# Nanobody design against a Rhizobiaceae Lrp family regulator

Target, a DNA-binding Lrp family transcriptional regulator: MKPIFVQLQCAPGKTYEVADAIYKKEIVSEMYSTSGDYDLLIKVYVEEGEDIGKFINDNIATVPGISRSLTTLTFNAF

Starting nanobody (VHH): QVQLVESVGGLVQPGDSLRLSCAASGPTDDIMLMAWFRQVPGKEREFVSHITWGDYTKYADSVEGRFTISRDSAKRTVYLQMNTLAPEDTAAYYCAASEALSSRYRLSKVYASWGQGTLVTVSS

A model of the two together, with the target as the first chain:
């Protein structure tokens, strides 16, 4: 399994609602609130061969209150 | 550093209720998750319940329906209402806090901050 990182920009006042909605899906390795252009940083482990686009669409993009999303794939841990 | 202080526990009889509180102080703005654990001597700490900043709650199967976790509106204090207490609930109860949400929330290693613990004894 490899980690991916998802950063979410949430609608004003919606950050904790969005966080809980994603947390309820039981997919989160770690989720933090963050400063800057994004409000949440999420580490998720995905199985090899899994369609990451479908995974994000089914579990993240369906959550109301998300304004922007950035998914970062990983290659190697150092 | 976040500091957590549990209320005094107690000695109660089977069927009684008891309410624990945990007051958080210090840099509490970073807390995403607060939890209760318990430990019987000679055993590992066991997850009891948690609450998120958005008030989403989870319970261990052994306490669901009897225990209720809640927090105040300022999120400085978390409560554990323990109803229908039984001798198997006898343990040291610990408050814990994490700066991250994690699906591994049942594991004590997820939590960076811990209270000193408070003893709850349910007589047999």
């Amino acid at each position: 399994m490899k980690p991916i990182f998802v950063q979410l920009q949430c609608a004003p006042g919606k950050t904790y609602e969005v966080a809980d909605a994603i947390y309820k899906k039981e997919i989160v390795s770690e989720m933090y609130s963050t400063s800057g252009d994004y409000d949440l940083l999420i580490k998720v482990y995905v199985e090899e061969g899994e369609d990451i686009g479908k995974f994000i669409n089914d579990n993240i993009a369906t959550v109301p209150g998300i304004s922007r999303s950035l998914t970062t794939l990983t290659f190697n841990a150092f | 550093q976040v500091q957590l202080v549990e209320s005094v526990g107690g000695l109660v009889q089977p069927g009684d209720s008891l309410r624990l509180s945990c007051a958080a102080s210090g840099p509490t703005d970073d807390i995403m998750l607060m939890a209760w654990f318990r430990q019987v001597p000679g055993k590992e700490r066991e997850f009891v319940s948690h609450i998120t900043w958005g008030d989403y709650t989870k319970y261990a199967d052994s306490v669901e329906g009897r225990f209720t976790i809640s927090r105040d509106s300022a999120k400085r204090t978390v409560y554990l209402q323990m109803n229908t207490l039984a001798p198997e609930d006898t343990a040291a109860y610990y408050c814990a806090a994490s700066e991250a949400l994690s699906s591994r929330y049942r594991l004590s290693k997820v939590y960076a901050s811990w209270g000193q613990g408070t003893l709850v004894t349910v007589s047999s």

The target site comprised a helical face (Y16, D20, Y23, K24), a loop (E26 to V28) and a strand (S29 to S33). Numbering is sequential along each chain, without an antibody scheme. All structures and effects on binding were computational predictions, not measurements.

The binder's CDR2 initially covered the helix: H50 and T52 packed against target Y23 and hydrogen-bonded to Y23 and D20, respectively, while K58 formed a salt bridge with target E26. CDR3 lay along the loop and strand.

## Step 1

Changing the binder's G to A at position 54 and S to A at position 103 made predicted binding much weaker. S103 had hydrogen-bonded to the backbone of target I27 and V28, which alanine's side chain cannot do, whereas G54 had only grazed the helix. The variant could not be placed reliably, and the starting design remained the baseline.

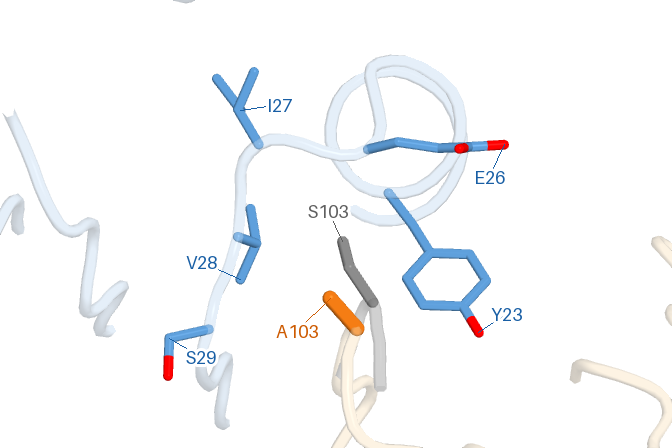
S to A at position 103, with the old side chain gray, the new one orange and target Y23 and E26 to S29 blue. Here and below, any dashes link polar atoms that lie close in one sampled model; a bond that most other predictions lack is treated as absent in the text.

## Step 2

With L to A at position 33, W to P at position 53 and S to N at position 103, the modelled interface deteriorated sharply. No dependable pose emerged. Binder L33 had been marginal, but W53 had rested against target Y16 and S103 had engaged the loop. Proline may have distorted CDR2, although its effect was not isolated.

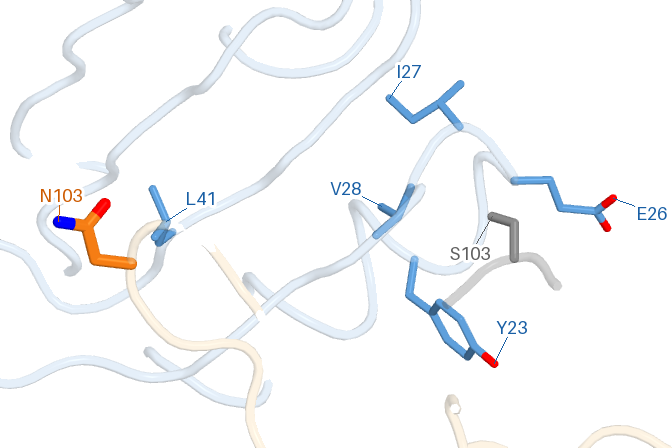
S to N at position 103, overlaid on the earlier pose near target E26, I27 and V28.

## Step 3

Combining A to V at position 100, L to I at position 101 and S to N at position 103 was predicted to strengthen binding. V100 reached target E30 as well as Y32. I101 gave up target A19 but kept the packing on Y23 and M31 and the backbone hydrogen bond with M31. N103 paired its backbone with target S29 instead of V28, losing serine's contacts with E26 and I27.

Elsewhere, binder Y56 gained a backbone hydrogen bond to target D20 and K58 gained packing on Y23, while S102 lost its bond to Y23. A closer fit along the strand may explain the gain. This became the baseline.

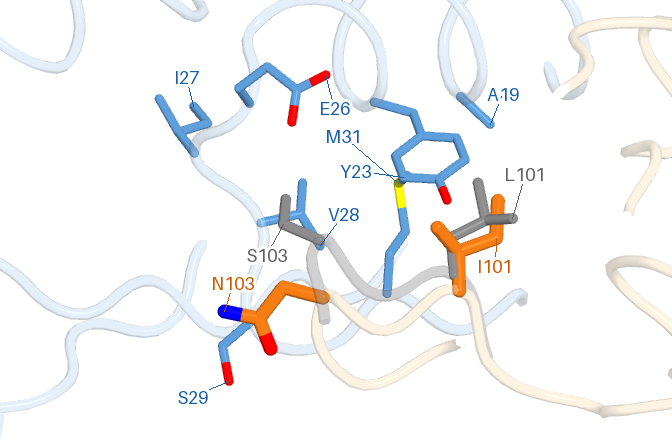
L to I at position 101 and S to N at position 103, with target Y23, V28, S29 and M31.

## Step 4

Together, W to E at position 53, Y to L at position 56 and V to G at position 100 were predicted to be strongly deleterious. They removed aromatic rings from the helical face and valine's packing on target E30 and Y32. Lost surface coverage is a plausible cause, though the variant's placement was uncertain.

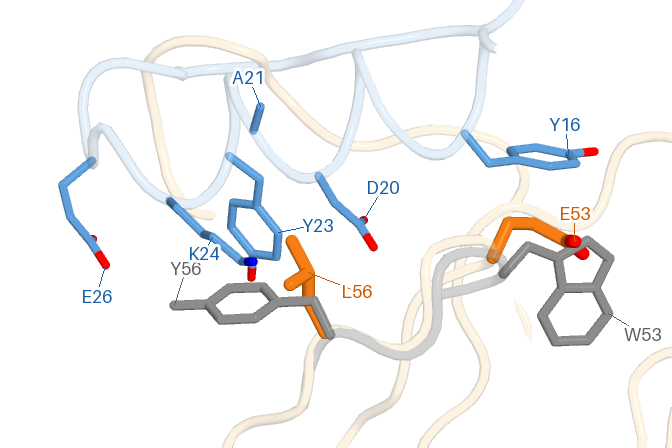
Y to L at position 56 and W to E at position 53, overlaid on the earlier pose near target Y16, D20, Y23 and K24.

## Step 5

Predicted binding was far weaker after D to M at position 29 and N to L at position 103. Binder D29 had only brushed target Y16, while N103 had lain against V28 and S29. No credible complex resulted; leucine may be a poor match for the polar backbone there.

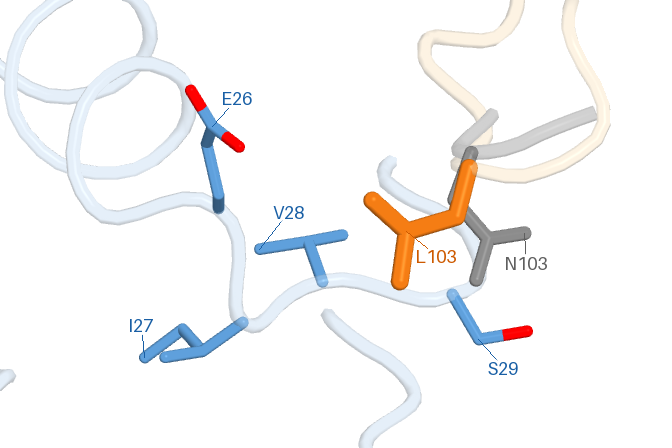
N to L at position 103, beside target E26 to S29.

## Step 6

The changes D to M at position 29, G to R at position 54 and S to K at position 102 were predicted to weaken binding greatly. Lysine removed the hydroxyl that had bonded to target S29's backbone, and arginine may have crowded the helix near Y16 and D20. Without a reliable pose, the cause stayed open.

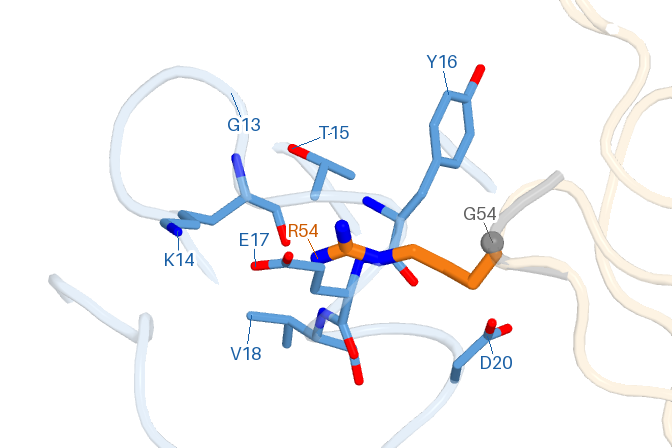
G to R at position 54, overlaid on the earlier pose near target Y16, E17 and D20.

## Step 7

After I to M at position 101 and S to W at position 102, the modelled interface deteriorated severely. A flexible chain replaced the branched one against target Y23 and M31, and a bulky ring replaced the small hydrogen-bond donor beside S29. Either could explain why no convincing pose remained.

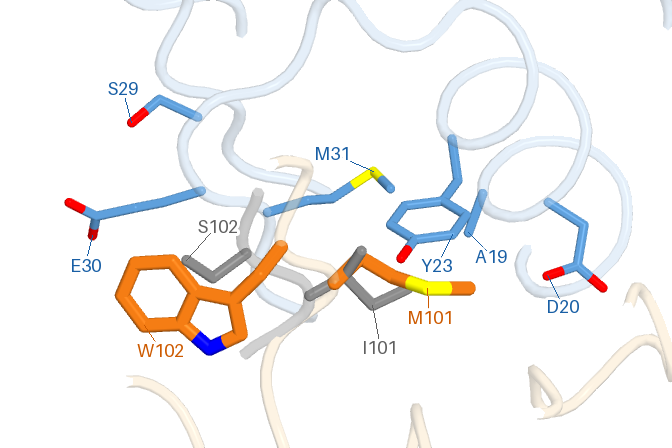
I to M at position 101 and S to W at position 102, with target Y23, S29 and M31.

## Step 8

Pairing Y to F at position 56 with I to V at position 101 gave much weaker predicted binding. Y56, which had lain against target D20, Y23 and K24, lost only its hydroxyl, and I101 only one carbon. Yet the binder could no longer be placed with confidence, suggesting that at least one position needed a precise fit.

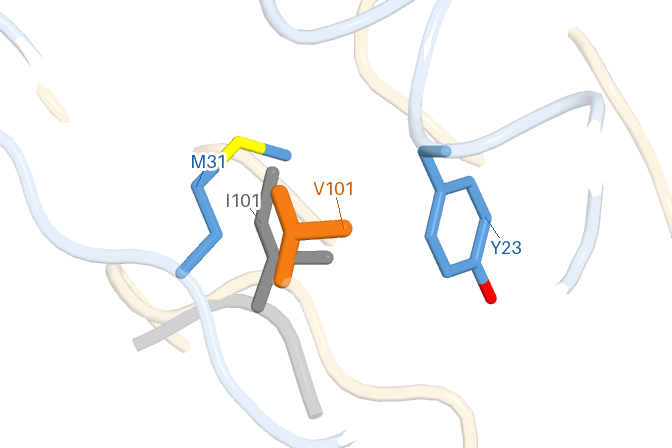
I to V at position 101, beside target Y23 and M31.

## Step 9

Making W to P at position 53, V to A at position 100 and I to L at position 101 was predicted to be highly deleterious. This undid part of step 3, including the valine that reached target E30, and left no trustworthy pose. As in step 2, proline's restricted backbone may have contributed.

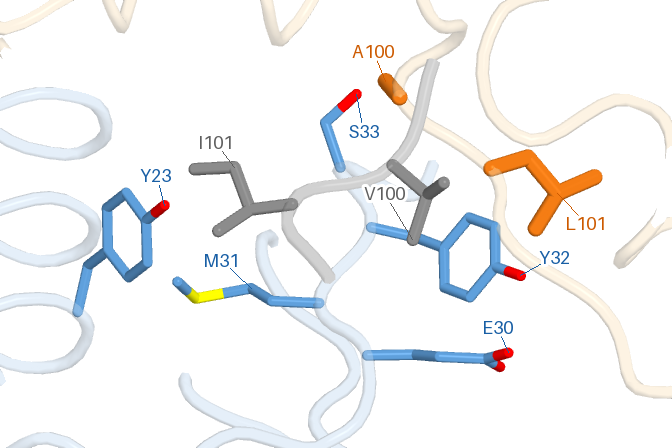
I to L at position 101 and V to A at position 100, overlaid on the earlier pose near target Y23, E30, M31 and Y32.

## Step 10

With W to A at position 53 and D to G at position 55, the modelled interface improved. A53 still packed against target Y16, so that contact did not require a large ring. Position 55 stayed at the fringe of target D20, where removing a negative charge may have eased repulsion. Both changes entered the baseline, their separate contributions unknown.

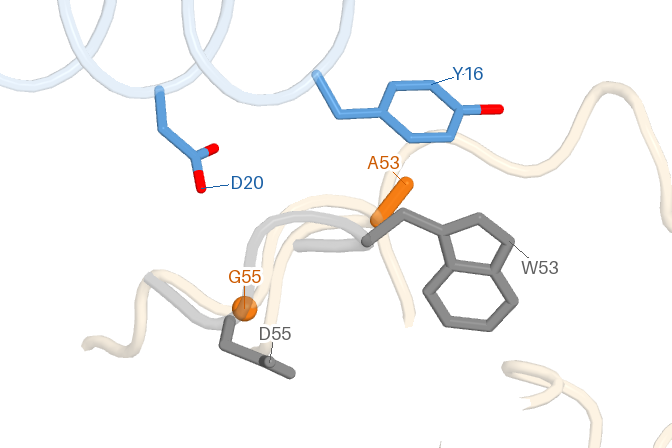
W to A at position 53 and D to G at position 55, with target Y16 and D20.

## Step 11

Predicted binding became much weaker with S to T at position 102 and N to P at position 103. Both original residues had hydrogen-bonded to target S29's backbone. Proline lacks an amide hydrogen and threonine adds a branch, so disrupted pairing is plausible, though no reliable pose was available to show it.

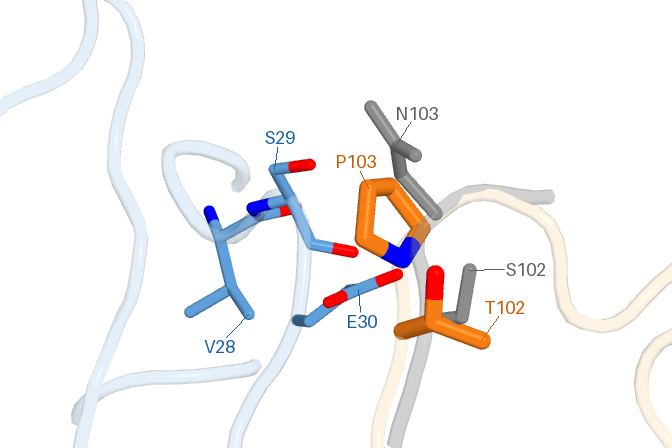
N to P at position 103 and S to T at position 102, overlaid on the earlier pose near target V28, S29 and E30.

## Step 12

The pair T to A at position 57 and E to W at position 99 was predicted to be beneficial. Position 57 had no persistent target contact before or after, and W99, like E99, only skimmed target M31 and Y32. These contacts did not explain the gain. The variant became the baseline.

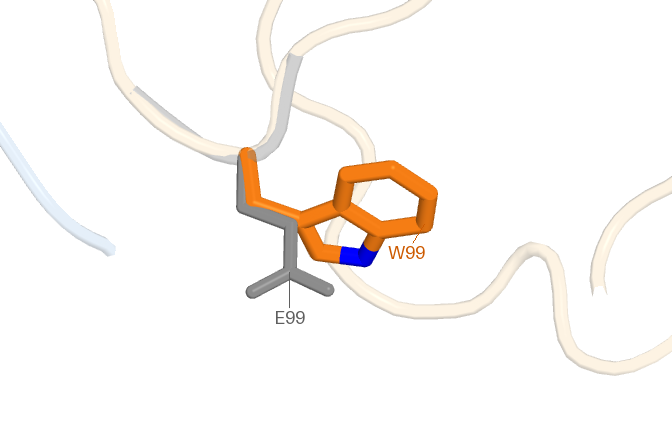
E to W at position 99, with no target residue near enough to draw.

## Step 13

Introducing A to R at position 53, Y to R at position 56 and N to L at position 103 was predicted to weaken binding substantially. The pose became uncertain. R56 replaced a ring with a positive charge near target K24, possibly causing repulsion, and leucine again replaced the asparagine beside target S29.

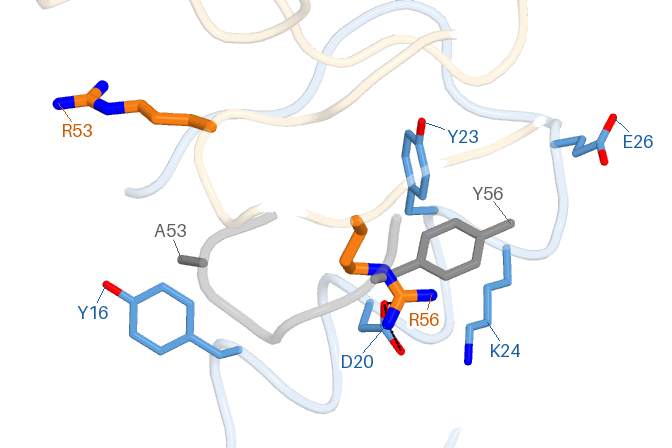
Y to R at position 56 and A to R at position 53, with target Y16, D20, Y23 and K24.

## Step 14

Following D to N at position 30 and Y to Q at position 105, the modelled interface deteriorated greatly. N30 turned a glancing contact with target S33 into a hydrogen bond, and binder S102 regained a bond to target S29 that the baseline had lost. Position 105 remained peripheral to target Y23. However, binder K58 lost its salt bridge with target E26, which may have outweighed the added bonds.

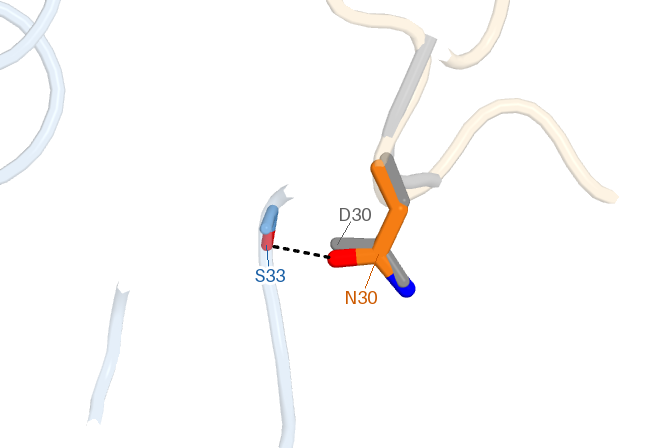
D to N at position 30, beside target S33.

## Step 15

The combination of W to E at position 99, I to L at position 101 and N to P at position 103 left predicted binding far weaker. It reversed two retained changes near target M31 and put proline where the binder's backbone had paired with S29. No settled pose emerged to distinguish these effects.

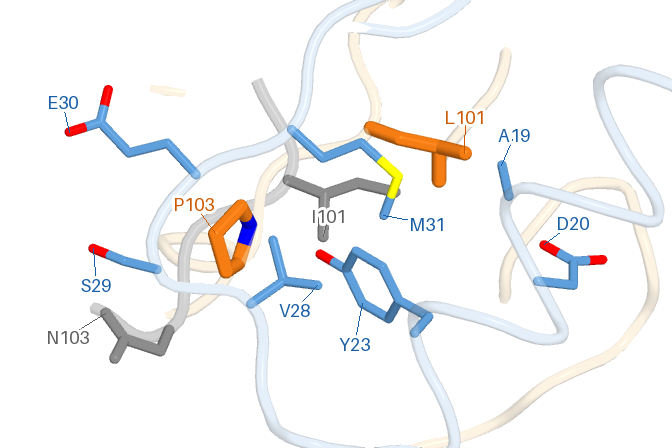
I to L at position 101 and N to P at position 103, with target Y23, S29 and M31.

## Step 16

Changing T to P at position 52 and W to D at position 99 was predicted to be severely deleterious. Proline removed the hydroxyl of T52, which had bonded to target D20 and packed against Y23, while aspartate returned a negative charge to position 99. Either may have mattered, as the complex could not be modelled confidently.

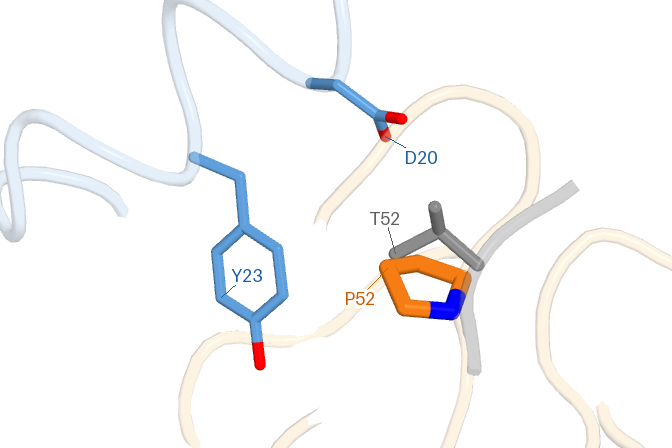
T to P at position 52, overlaid on the earlier pose near target D20 and Y23.

## Final design

The best design came from step 12 and carried the changes from steps 3, 10 and 12. Its interface was confidently modelled, with predicted binding much stronger than at the start.

Final sequence: QVQLVESVGGLVQPGDSLRLSCAASGPTDDIMLMAWFRQVPGKEREFVSHITAGGYAKYADSVEGRFTISRDSAKRTVYLQMNTLAPEDTAAYYCAASWVISNRYRLSKVYASWGQGTLVTVSS

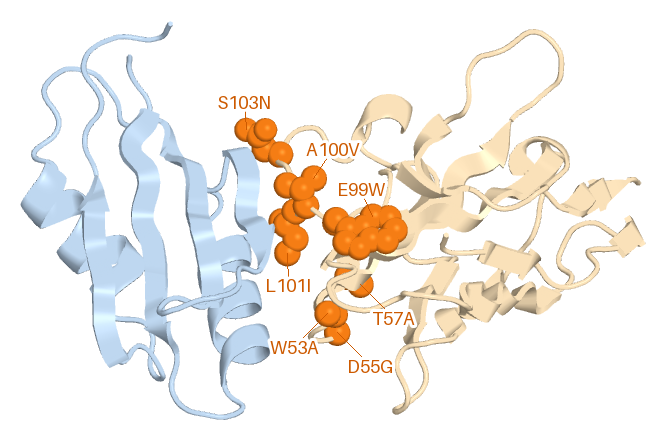
The final complex, with the target pale blue, the binder pale orange and side chains that differ from the start as orange spheres.

## What this target wants from a binder

On the helix, the predictions favored surrounding target Y23 with binder H50, T52, Y56, K58 and I101. This meant hydrogen-bonding side chains at 50 and 52, tyrosine at 56 and a positive charge at 58 for target E26. Alanine at 53, paired with glycine at 55, sufficed against target Y16.

Along the strand, they favored β-branched hydrophobic residues, V100 and I101, together with N103, and backbone pairing with target M31 and S29. Binder M32 added packing on target M31 and Y32. A57 and W99 were favored jointly, for unclear reasons.

The predictions disfavored variants with proline at 52, 53 or 103, leucine at 103, larger residues at 102, replacements for Y56 or I101, or a lost K58 salt bridge. Every step combined changes, so these cautions apply most firmly to the combinations tried.